# Tuning an antibody against a fungal peptidylprolyl isomerase

The target is a fungal peptidylprolyl isomerase, from a class of enzymes that speed the cis–trans flipping of bonds preceding proline. The site is mostly loops, with a few neighboring strands and short helices, and it mixes hydrophobic patches with charged side chains and exposed backbone.

Target sequence: MRFTSLLCGVIGATVVFAKLNPEDLLDVGEVGIEITKQIPIDECKIKASNGDTVVVHYTGKLEESDEVFDSSYEREKPLTFQLGVGQVIRGWDLGLLGMCVGEERTLTIPSGYGYGTRGIPGLIPGDATLVFDVKLINAVNKN

Starting antibody Fv: VH: EVQLVESGGGLVQPGGSLRLSCAASGFFQPLDYTHWVRQAPGKGLEWVASILPSLGITYYADSVKGRFTISADTSKNTAYLQMNSLRAEDTAVYYCARDADAGILRYWGQGTLVTVSS VL: DIQMTQSPSSLSASVGDRVTITCRASQSIRYELAWYQQKPGKAPKLLIYSVPVLQSGVPSRFSGSRSGTDFTLTISSLQPEDFATYYCQQSYGYTPTFGQGTKVEIK

Structure prediction before any mutation:
Amino acid sequence: MRFTSLLCGVIGATVVFAKLNPEDLLDVGEVGIEITKQIPIDECKIKASNGDTVVVHYTGKLEESDEVFDSSYEREKPLTFQLGVGQVIRGWDLGLLGMCVGEERTLTIPSGYGYGTRGIPGLIPGDATLVFDVKLINAVNKN
Amino acid sequence: EVQLVESGGGLVQPGGSLRLSCAASGFFQPLDYTHWVRQAPGKGLEWVASILPSLGITYYADSVKGRFTISADTSKNTAYLQMNSLRAEDTAVYYCARDADAGILRYWGQGTLVTVSS
Amino acid sequence: DIQMTQSPSSLSASVGDRVTITCRASQSIRYELAWYQQKPGKAPKLLIYSVPVLQSGVPSRFSGSRSGTDFTLTISSLQPEDFATYYCQQSYGYTPTFGQGTKVEIK
Repeated sequence: MRFTSLLCGVIGATVVFAKLNPEDLLDVGEVGIEITKQIPIDECKIKASNGDTVVVHYTGKLEESDEVFDSSYEREKPLTFQLGVGQVIRGWDLGLLGMCVGEERTLTIPSGYGYGTRGIPGLIPGDATLVFDVKLINAVNKN
Repeated sequence: EVQLVESGGGLVQPGGSLRLSCAASGFFQPLDYTHWVRQAPGKGLEWVASILPSLGITYYADSVKGRFTISADTSKNTAYLQMNSLRAEDTAVYYCARDADAGILRYWGQGTLVTVSS
Repeated sequence: DIQMTQSPSSLSASVGDRVTITCRASQSIRYELAWYQQKPGKAPKLLIYSVPVLQSGVPSRFSGSRSGTDFTLTISSLQPEDFATYYCQQSYGYTPTFGQGTKVEIK
């Protein structure tokens, strides 16, 4: 009896291929969304939707090092932009959808939804995963 | 909504100088790049220069290095292209473009024509 | 410099045709490629980025794909408003570079 037969039976259908290509790994992962302050449904008067003008406070850091690279709190001014139209990185356009005003989220943004293989010199390395703590201060729905 | 308006184009003799402006209105983000892209008559798009104003980072195409300087005034939400030692091959429509993720040109102005001719 | 070689330089097509435009990078740029449409007298307009991702408001008849360093823009059923010049652009390096352009003309 070969031991490989026993491992296959226990591990199930999982197959490990020896040739994974980490250099060309498309960042097909999704934006990770963790709601860190939930707004009760009966108190959620406005949800952020594509096309809305939104106002957010945020702190952005590198996942690997925990270094903060940007914060609206340090500027003492929230960021105002139109959601879903590419005024911000794609990870924000996807990760802020459905936020209630007052809600807080931690977004984990793979580099393909952020600053890609290039990054920003001296600030964000290439292929960096970004972590944002975001608070939705206000939203004006587009009708 | 982001709007970009270029200005400062015109007719100039070879060896002359011009300063282009790109006034942006609407949304501001600290990590936005501003780019200048030119298009000679009947030709394709050629990237010229980029600036990330929040960090003072600039890049130039080899064809303009040492002659052109990109700058920004964040208080006016305006980027500039100072063009010195102009040559006939610099004749083009100059567009400014802006993006949120450094390299994807999502917003464009309508362009300003620079003609370098004696 | 990363060179982007675009082909064909021009093509003639009729409304309803399937149109394919190819762009080749001189080195690996992974998924970092965008496509722009430019109509005469107008600024370029972003169509597609990161290979297959459609910009907001772009019709679904436009699609992008990649095979190694070869990238393809496809228009599945050409419409009258699609007669324009198309450019690819790499966003992999710090200095973006464009293909030479493909002019799509009415037959």

Heavy-chain residues carry the prefix H:, light-chain residues carry L:, and target residues have no prefix. Numbering runs sequentially along each chain. Every structure and every effect on binding here is inferred by computer modelling, not measured. Each step mutates the current lead, the best design so far, and is compared with it.

## Step 1: CDR-H2 and CDR-L2

True or false: H:Leu52 to Lys with L:Val53 to Ile would boost affinity. False; predicted affinity falls sharply.

In the starting design, H:Leu52 grazes Ile120 and L:Val53 rests against Arg90. The variant cannot be placed reliably on the target, so its contacts are unknown. A charge beside hydrophobic Ile120 may be costly, though the isoleucine could also contribute.

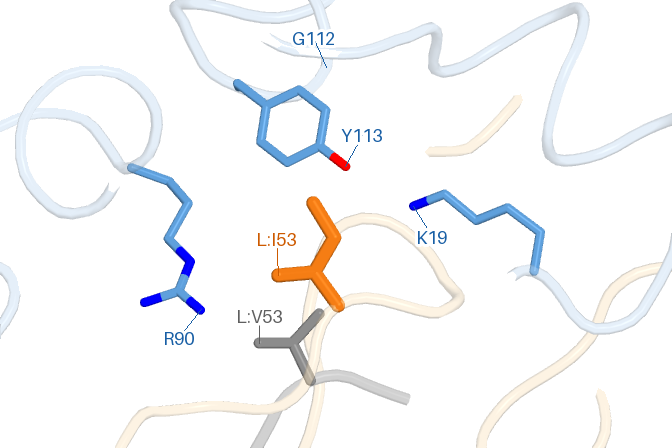
L:Val53 to Ile near Arg90 and Tyr113, with the old side chain gray, the new one orange and target residues blue. Dashes in these pictures mark polar contacts in a single prediction; some don't hold up in repeat predictions, and the text doesn't count them.

## Step 2: CDR-H1 and CDR-H2

Does a variant with H:Phe27 to Ala and H:Tyr59 to Leu still hold onto the target as well? No, it is predicted to hold on far less well.

H:Phe27 lies across Leu79, Thr80, Phe81 and Gln87, while H:Tyr59 only brushes Pro121. No dependable binding arrangement emerges. Alanine cannot cover a phenyl ring's patch, making it the likelier cause.

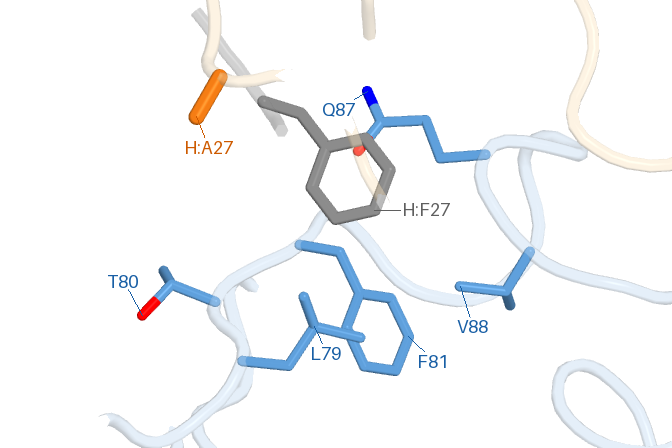
H:Phe27 to Ala, overlaid on the earlier design's pose, with Leu79, Thr80, Phe81 and Gln87.

## Step 3: CDR-H1 and CDR-L1

Suppose H:Phe27 to His and L:Tyr31 to Asp were introduced. What would happen to binding? It is predicted to weaken greatly.

The variant's position is again uncertain. Histidine keeps a ring for the Phe81 patch but is more polar, and aspartate puts a charge where L:Tyr31 meets Leu26. Either could spoil a hydrophobic contact.

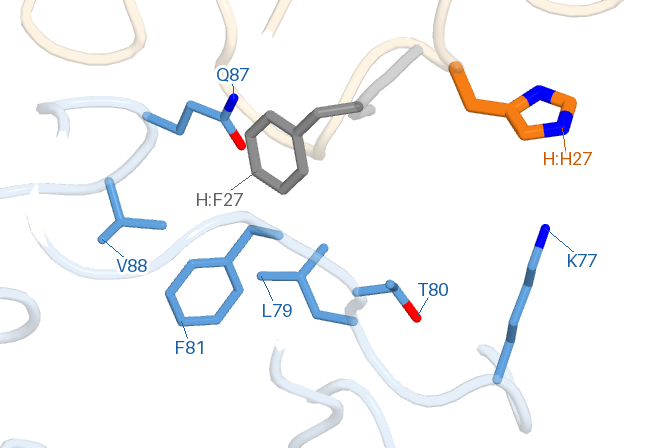
H:Phe27 to His, superimposed on the earlier design's pose, with Leu79, Phe81 and Gln87.

## Step 4: CDR-H2 and CDR-L3

Can I order H:Leu52 to Arg with L:Tyr94 to Ala without worrying about losing binding? No, expected binding drops steeply.

This variant also has no trustworthy placement. Alanine removes the ring that sits against Arg118 and Pro121, and arginine brings another positive charge toward Ile120. Their effects cannot be separated, and the starting design remains the current lead.

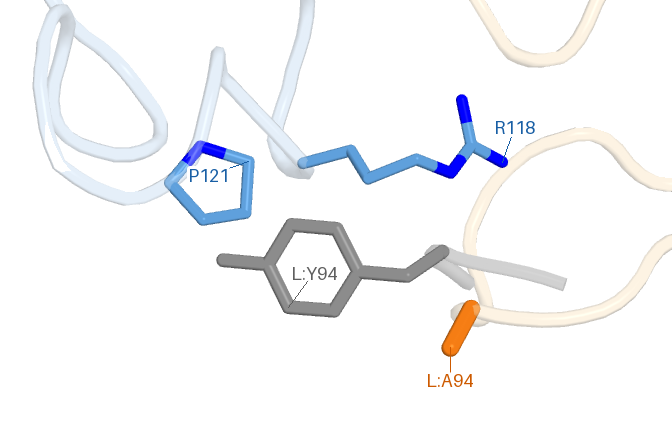
L:Tyr94 to Ala beside Arg118 and Pro121.

## Step 5: CDR-H3

Should H:Ala100 to Pro and H:Asp101 to Gly go into the affinity-maturation round? Yes; together they give a large predicted gain.

H:Pro100, like the alanine, skims Tyr115 and the Gly86–Ile89 loop. H:Asp101 only grazes its surroundings, whereas H:Gly101 forms a backbone hydrogen bond to Arg118. H:Tyr33 also reaches Ile120, although H:Phe27 leaves Leu79. Rigid proline beside flexible glycine may help the loop adopt a better-fitting shape. Both mutations enter the current lead.

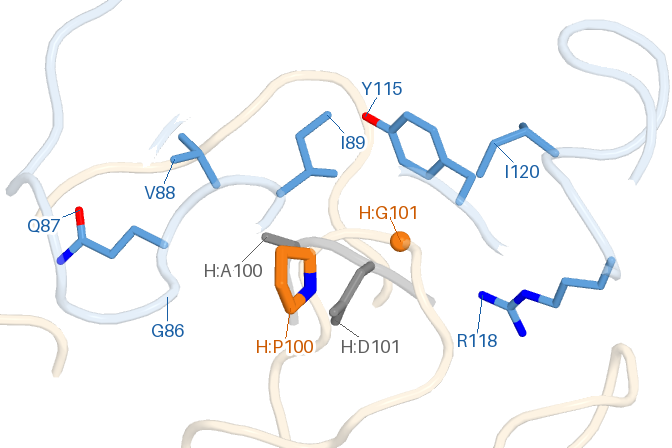
H:Ala100 to Pro and H:Asp101 to Gly, with Gln87, Val88, Tyr115 and Arg118.

## Step 6: CDR-L1 and CDR-L3

True or false: L:Glu32 to Tyr with L:Gly93 to Asn would raise affinity. False; modelled affinity goes far down.

L:Glu32 hydrogen-bonds to both the side chain and backbone of Thr117. Tyrosine merely leans on Gly116 and Thr117, and L:Asn93 loses the glycine's backbone bond to Arg118. A new backbone bond from L:Tyr92 to Thr117 apparently cannot compensate.

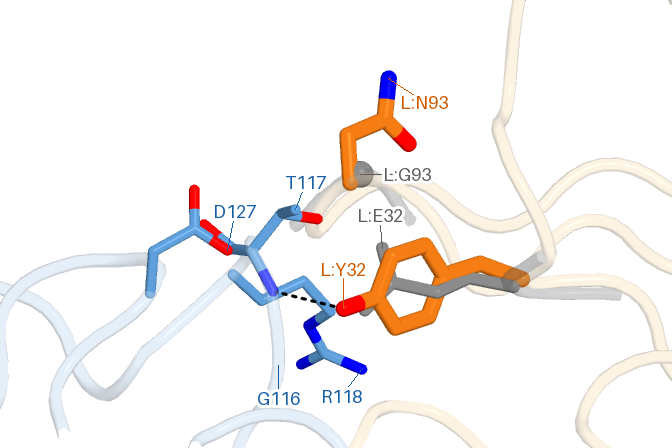
L:Glu32 to Tyr and L:Gly93 to Asn, with Gly116, Thr117 and Arg118.

## Step 7: CDR-H1 and CDR-L1

Does the variant with H:Pro30 to Arg and L:Glu32 to Tyr keep its grip? No, its predicted hold is much weaker.

H:Pro30 sits against Arg75. Arginine adds a salt bridge to Asp70 and a hydrogen bond to the Phe69 backbone, though its charge lies close to Arg75. Meanwhile, L:Tyr32 again gives up the bonds to Thr117, and L:Gly93 loses its bond to Arg118. The shared tyrosine is the natural suspect.

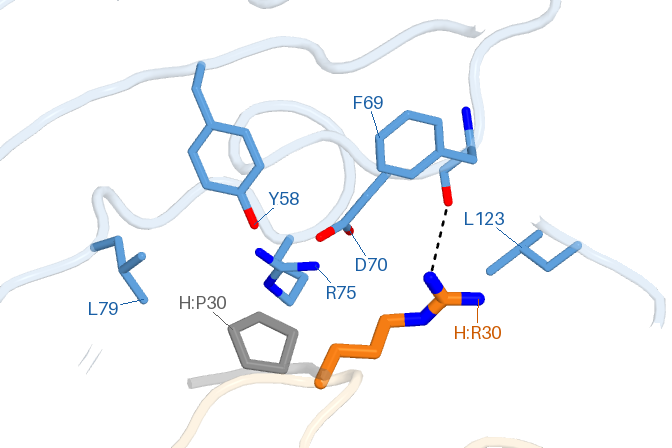
H:Pro30 to Arg among Phe69, Asp70 and Arg75.

## Step 8: CDR-H1 and CDR-L1

Suppose the binder received H:Phe28 to His and L:Arg30 to Tyr. How would binding respond? It is predicted to weaken.

H:28 hardly reaches Leu79 with either ring. L:Arg30, however, forms salt bridges with Asp27 and Asp127 and a hydrogen bond to Thr117. Neutral tyrosine only rests on Thr117, so lost charge pairing is a plausible explanation.

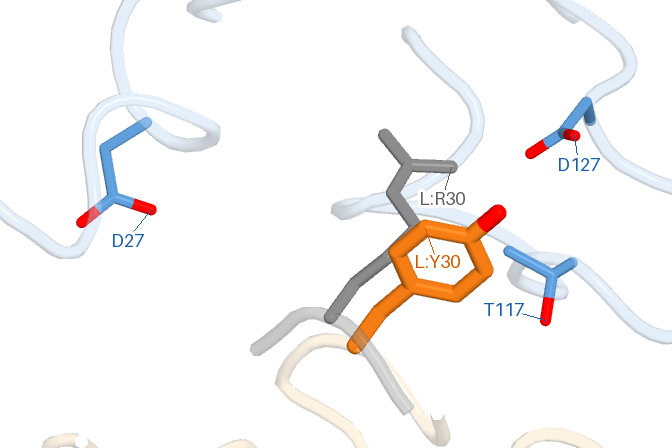
L:Arg30 to Tyr with Asp27, Thr117 and Asp127.

## Step 9: CDR-H3 and CDR-L2

Can I order H:Tyr107 to Leu with L:Ser56 to Gly without risking binding? Yes, predicted binding holds about steady.

H:Tyr107 bonds to the Val85 backbone and lies against Gln87, while L:Ser56 brushes Gly84. Neither replacement keeps a consistent contact. A new hydrogen bond from framework residue L:Tyr49 to Arg90 may offset that, or the old contacts may matter little. With no gain, the current lead stays.

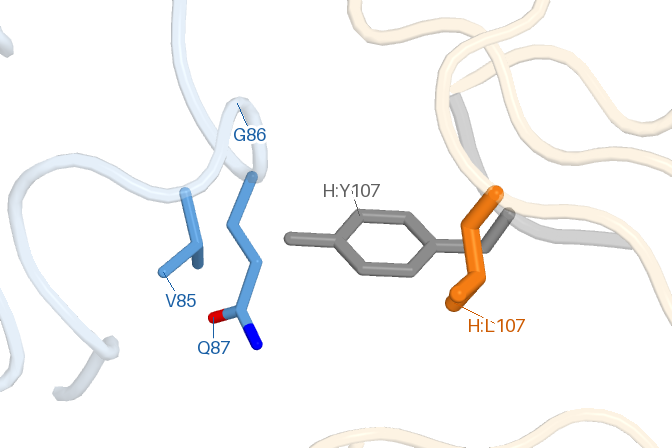
H:Tyr107 to Leu near Val85, Gly86 and Gln87.

## Step 10: CDR-H2 and CDR-H3

Should H:Tyr59 to Gly and H:Tyr107 to Arg go forward for maturation? No; the pair is predicted to undermine binding severely.

H:Gly59 loses the slight touch on Pro121, and H:Arg107 only grazes Val85. Elsewhere, H:Phe27 leaves Phe81 and L:Val53 leaves Arg90. Since step 9 tolerates losing H:Tyr107, the trouble more likely comes from the added charge or from glycine loosening CDR-H2.

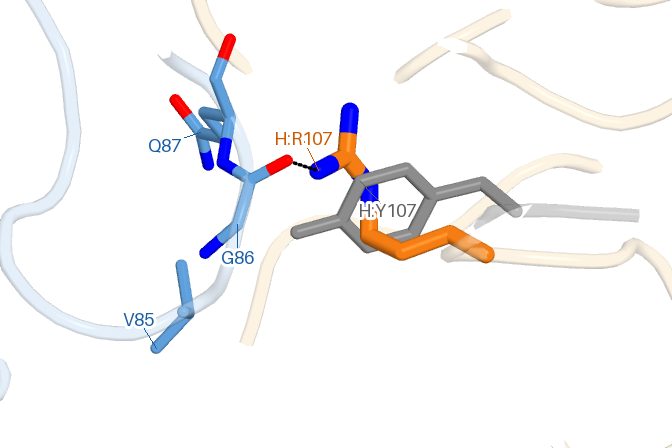
H:Tyr107 to Arg near Val85, Gly86 and Gln87.

## Step 11: CDR-H1 and CDR-H2

True or false: H:Phe28 to Gly with H:Ile57 to Leu would strengthen binding. False; computed affinity goes down.

H:28 stays at the fringe of Leu79, and H:Leu57 meets Pro121 as the isoleucine does. The contacts do not explain this loss.

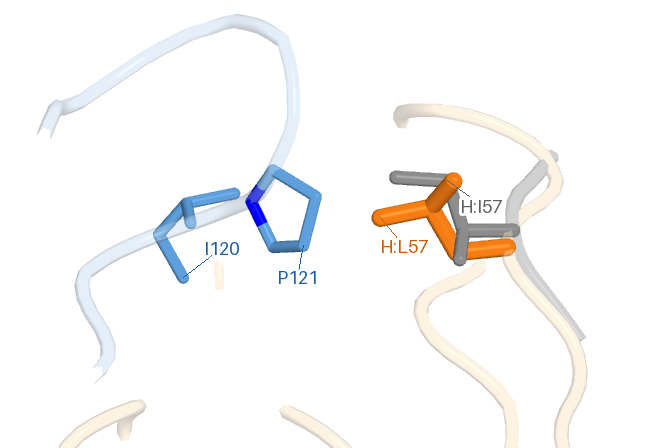
H:Ile57 to Leu beside Ile120 and Pro121.

## Step 12: CDR-H1

Does the variant with H:Pro30 to Arg and H:Tyr33 to Trp hold on as well as before? Yes, and it is predicted to hold better.

H:Arg30 again pairs with Asp70 and bonds to the Phe69 backbone, while lying against Arg75 despite their like charges. At H:33, tyrosine's contact with Ile120 gives way to tryptophan's with Pro121, a natural partner for a broad aromatic ring. Both mutations join the current lead, sharing the credit. This also points to L:Tyr32 as the problem in step 7.

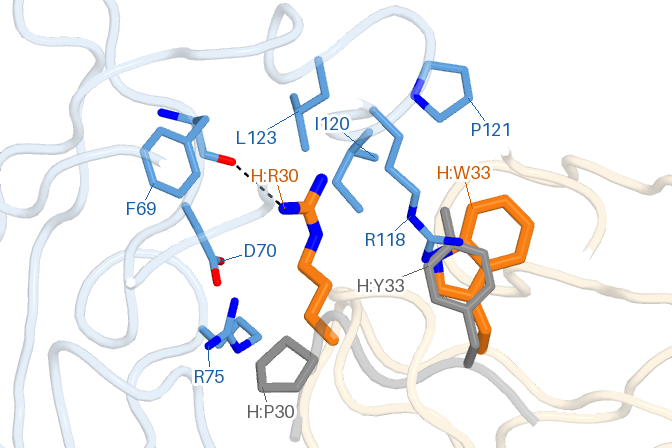
H:Pro30 to Arg and H:Tyr33 to Trp, with Phe69, Asp70, Arg75, Ile120 and Pro121.

## Step 13: CDR-H1 and CDR-L1

Suppose H:Gln29 to Ala and L:Glu32 to Tyr were made. What would become of binding? The prediction is a large drop.

H:Gln29 touches Leu79 and Val88 and bonds to the Gln87 backbone; alanine keeps none of this. L:Tyr32 once more trades hydrogen bonds to Thr117 for simple contact. H:Trp33 also leaves Pro121, and H:Gly101 loses its bond to Arg118, suggesting disruption along that target loop.

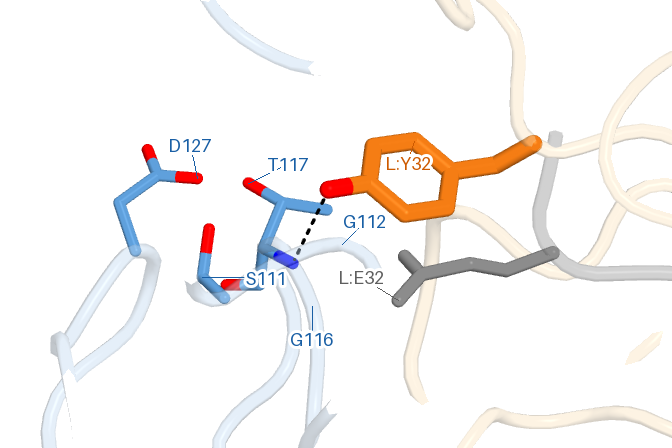
L:Glu32 to Tyr with Gly116, Thr117 and Asp127.

## Step 14: CDR-H1 and CDR-L3

Can I safely order H:Arg30 to Tyr with L:Gly93 to Ser? Yes, modelled binding stays about level.

H:Tyr30 lies against Asp70 and Arg75. It gives up the salt bridge and the Phe69 bond but removes the like-charge pairing, which may even things out. L:Ser93 keeps the backbone bond to Arg118. The current lead is unchanged.

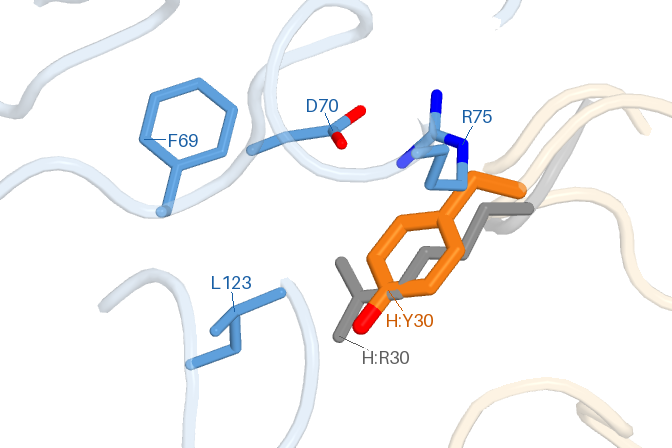
H:Arg30 to Tyr with Phe69, Asp70 and Arg75.

## Step 15: CDR-H3 and CDR-L3

Should H:Arg106 to Phe and L:Gly93 to Asn go into the maturation round? Yes; predicted binding improves.

H:Phe106 loses arginine's hydrogen bond to the Gly86 backbone but still lies against that residue, whose lack of a side chain may suit a flat ring. Unlike in step 6, L:Asn93 keeps the backbone bond to Arg118, this time with L:Glu32 present. L:Tyr94 gains a bond to the Gly119 backbone, and H:Pro100 settles against Val88. The current lead takes both mutations.

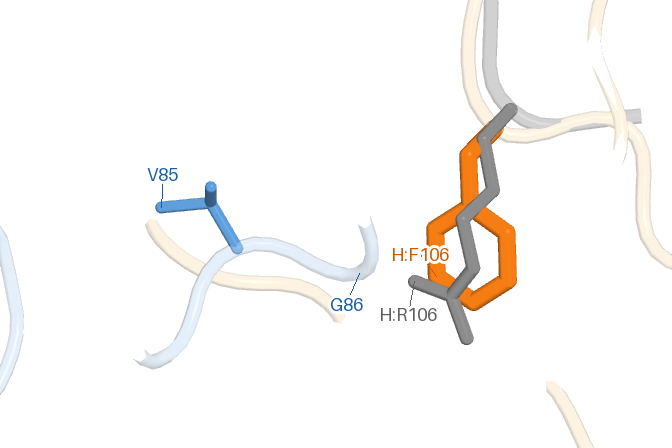
H:Arg106 to Phe beside Val85 and Gly86.

## Step 16: CDR-H1 and CDR-H3

True or false: H:Arg30 to Ser with H:Phe106 to Arg would improve affinity. False; expected affinity declines.

Short H:Ser30 scarcely reaches Asp70 and loses the links to Phe69 and Arg75. H:Arg106 regains its bond to Gly86, but H:Pro100 leaves Val88. Either mutation could account for the loss.

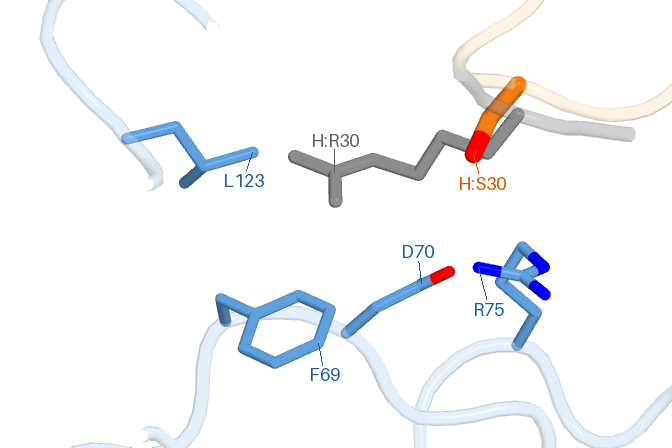
H:Arg30 to Ser with Phe69, Asp70 and Arg75.

## Step 17: CDR-H3

Does the variant with H:Asp99 to Tyr and H:Phe106 to Asn still hold on as well? No, it is predicted to bind far more weakly.

H:Asp99 forms a salt bridge with Arg118, which tyrosine only grazes, and the H:Gly101 bond to Arg118 disappears too. H:Asn106 swaps the ring's contact for a hydrogen bond to the Gly86 backbone. Loosening the hold on Arg118 probably contributes, though neither mutation is tested alone.

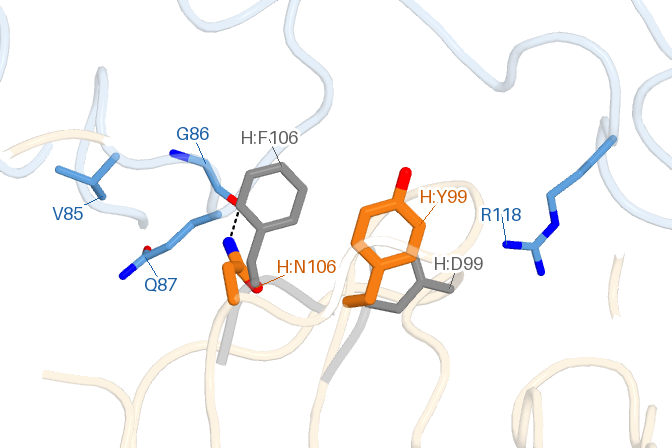
H:Phe106 to Asn and H:Asp99 to Tyr, with Gly86, Gln87 and Arg118.

## What this target wants from a binder

The best design comes from step 15 and carries H:Pro30 to Arg, H:Tyr33 to Trp, H:Ala100 to Pro, H:Asp101 to Gly, H:Arg106 to Phe and L:Gly93 to Asn. It is predicted to bind far better than the start, with a confidently modelled interface.

Final antibody Fv: VH: EVQLVESGGGLVQPGGSLRLSCAASGFFQRLDWTHWVRQAPGKGLEWVASILPSLGITYYADSVKGRFTISADTSKNTAYLQMNSLRAEDTAVYYCARDPGAGILFYWGQGTLVTVSS VL: DIQMTQSPSSLSASVGDRVTITCRASQSIRYELAWYQQKPGKAPKLLIYSVPVLQSGVPSRFSGSRSGTDFTLTISSLQPEDFATYYCQQSYNYTPTFGQGTKVEIK

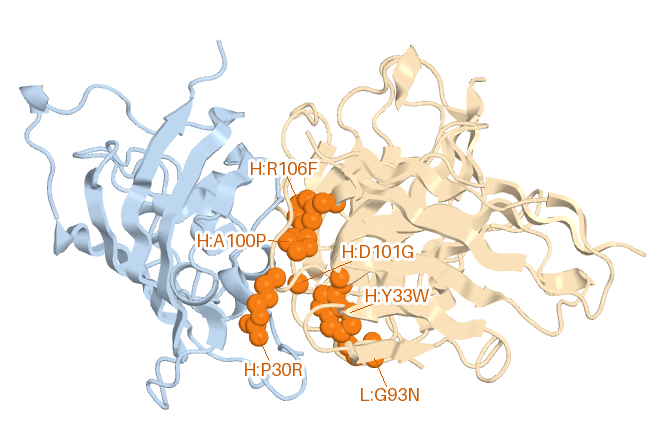
The whole final complex, with the target pale blue, the binder pale orange and side chains that differ from the start as orange spheres.

Mutations come in pairs throughout, so single-position preferences are inferences. Above all, the predictions favor a close polar fit around Thr117 and Arg118: acidic side chains at L:32 and H:99, a proline–glycine pair at H:100–101, and arginine at L:30 facing Asp127. L:93 bonds through its backbone and accepts glycine, serine or asparagine.

Around that center, they favor hydrophobic and aromatic cover: H:Phe27 on Thr80 and Phe81, H:Trp33 and L:Tyr94 around Pro121, and H:Phe106 over Gly86. H:30 appears to want a side chain long enough to reach Asp70 and Arg75, such as arginine or tyrosine, and H:Gln29 looks worth keeping beside Leu79.

The predictions disfavor variants with tyrosine at L:32 or H:99, a positive charge at H:52 or H:107, or replacements for H:Phe27, H:Phe28 or H:Tyr59. An extra hydrogen bond alone is no reason to keep a mutation: the favored designs add hydrophobic contact while preserving the polar hold on Thr117 and Arg118.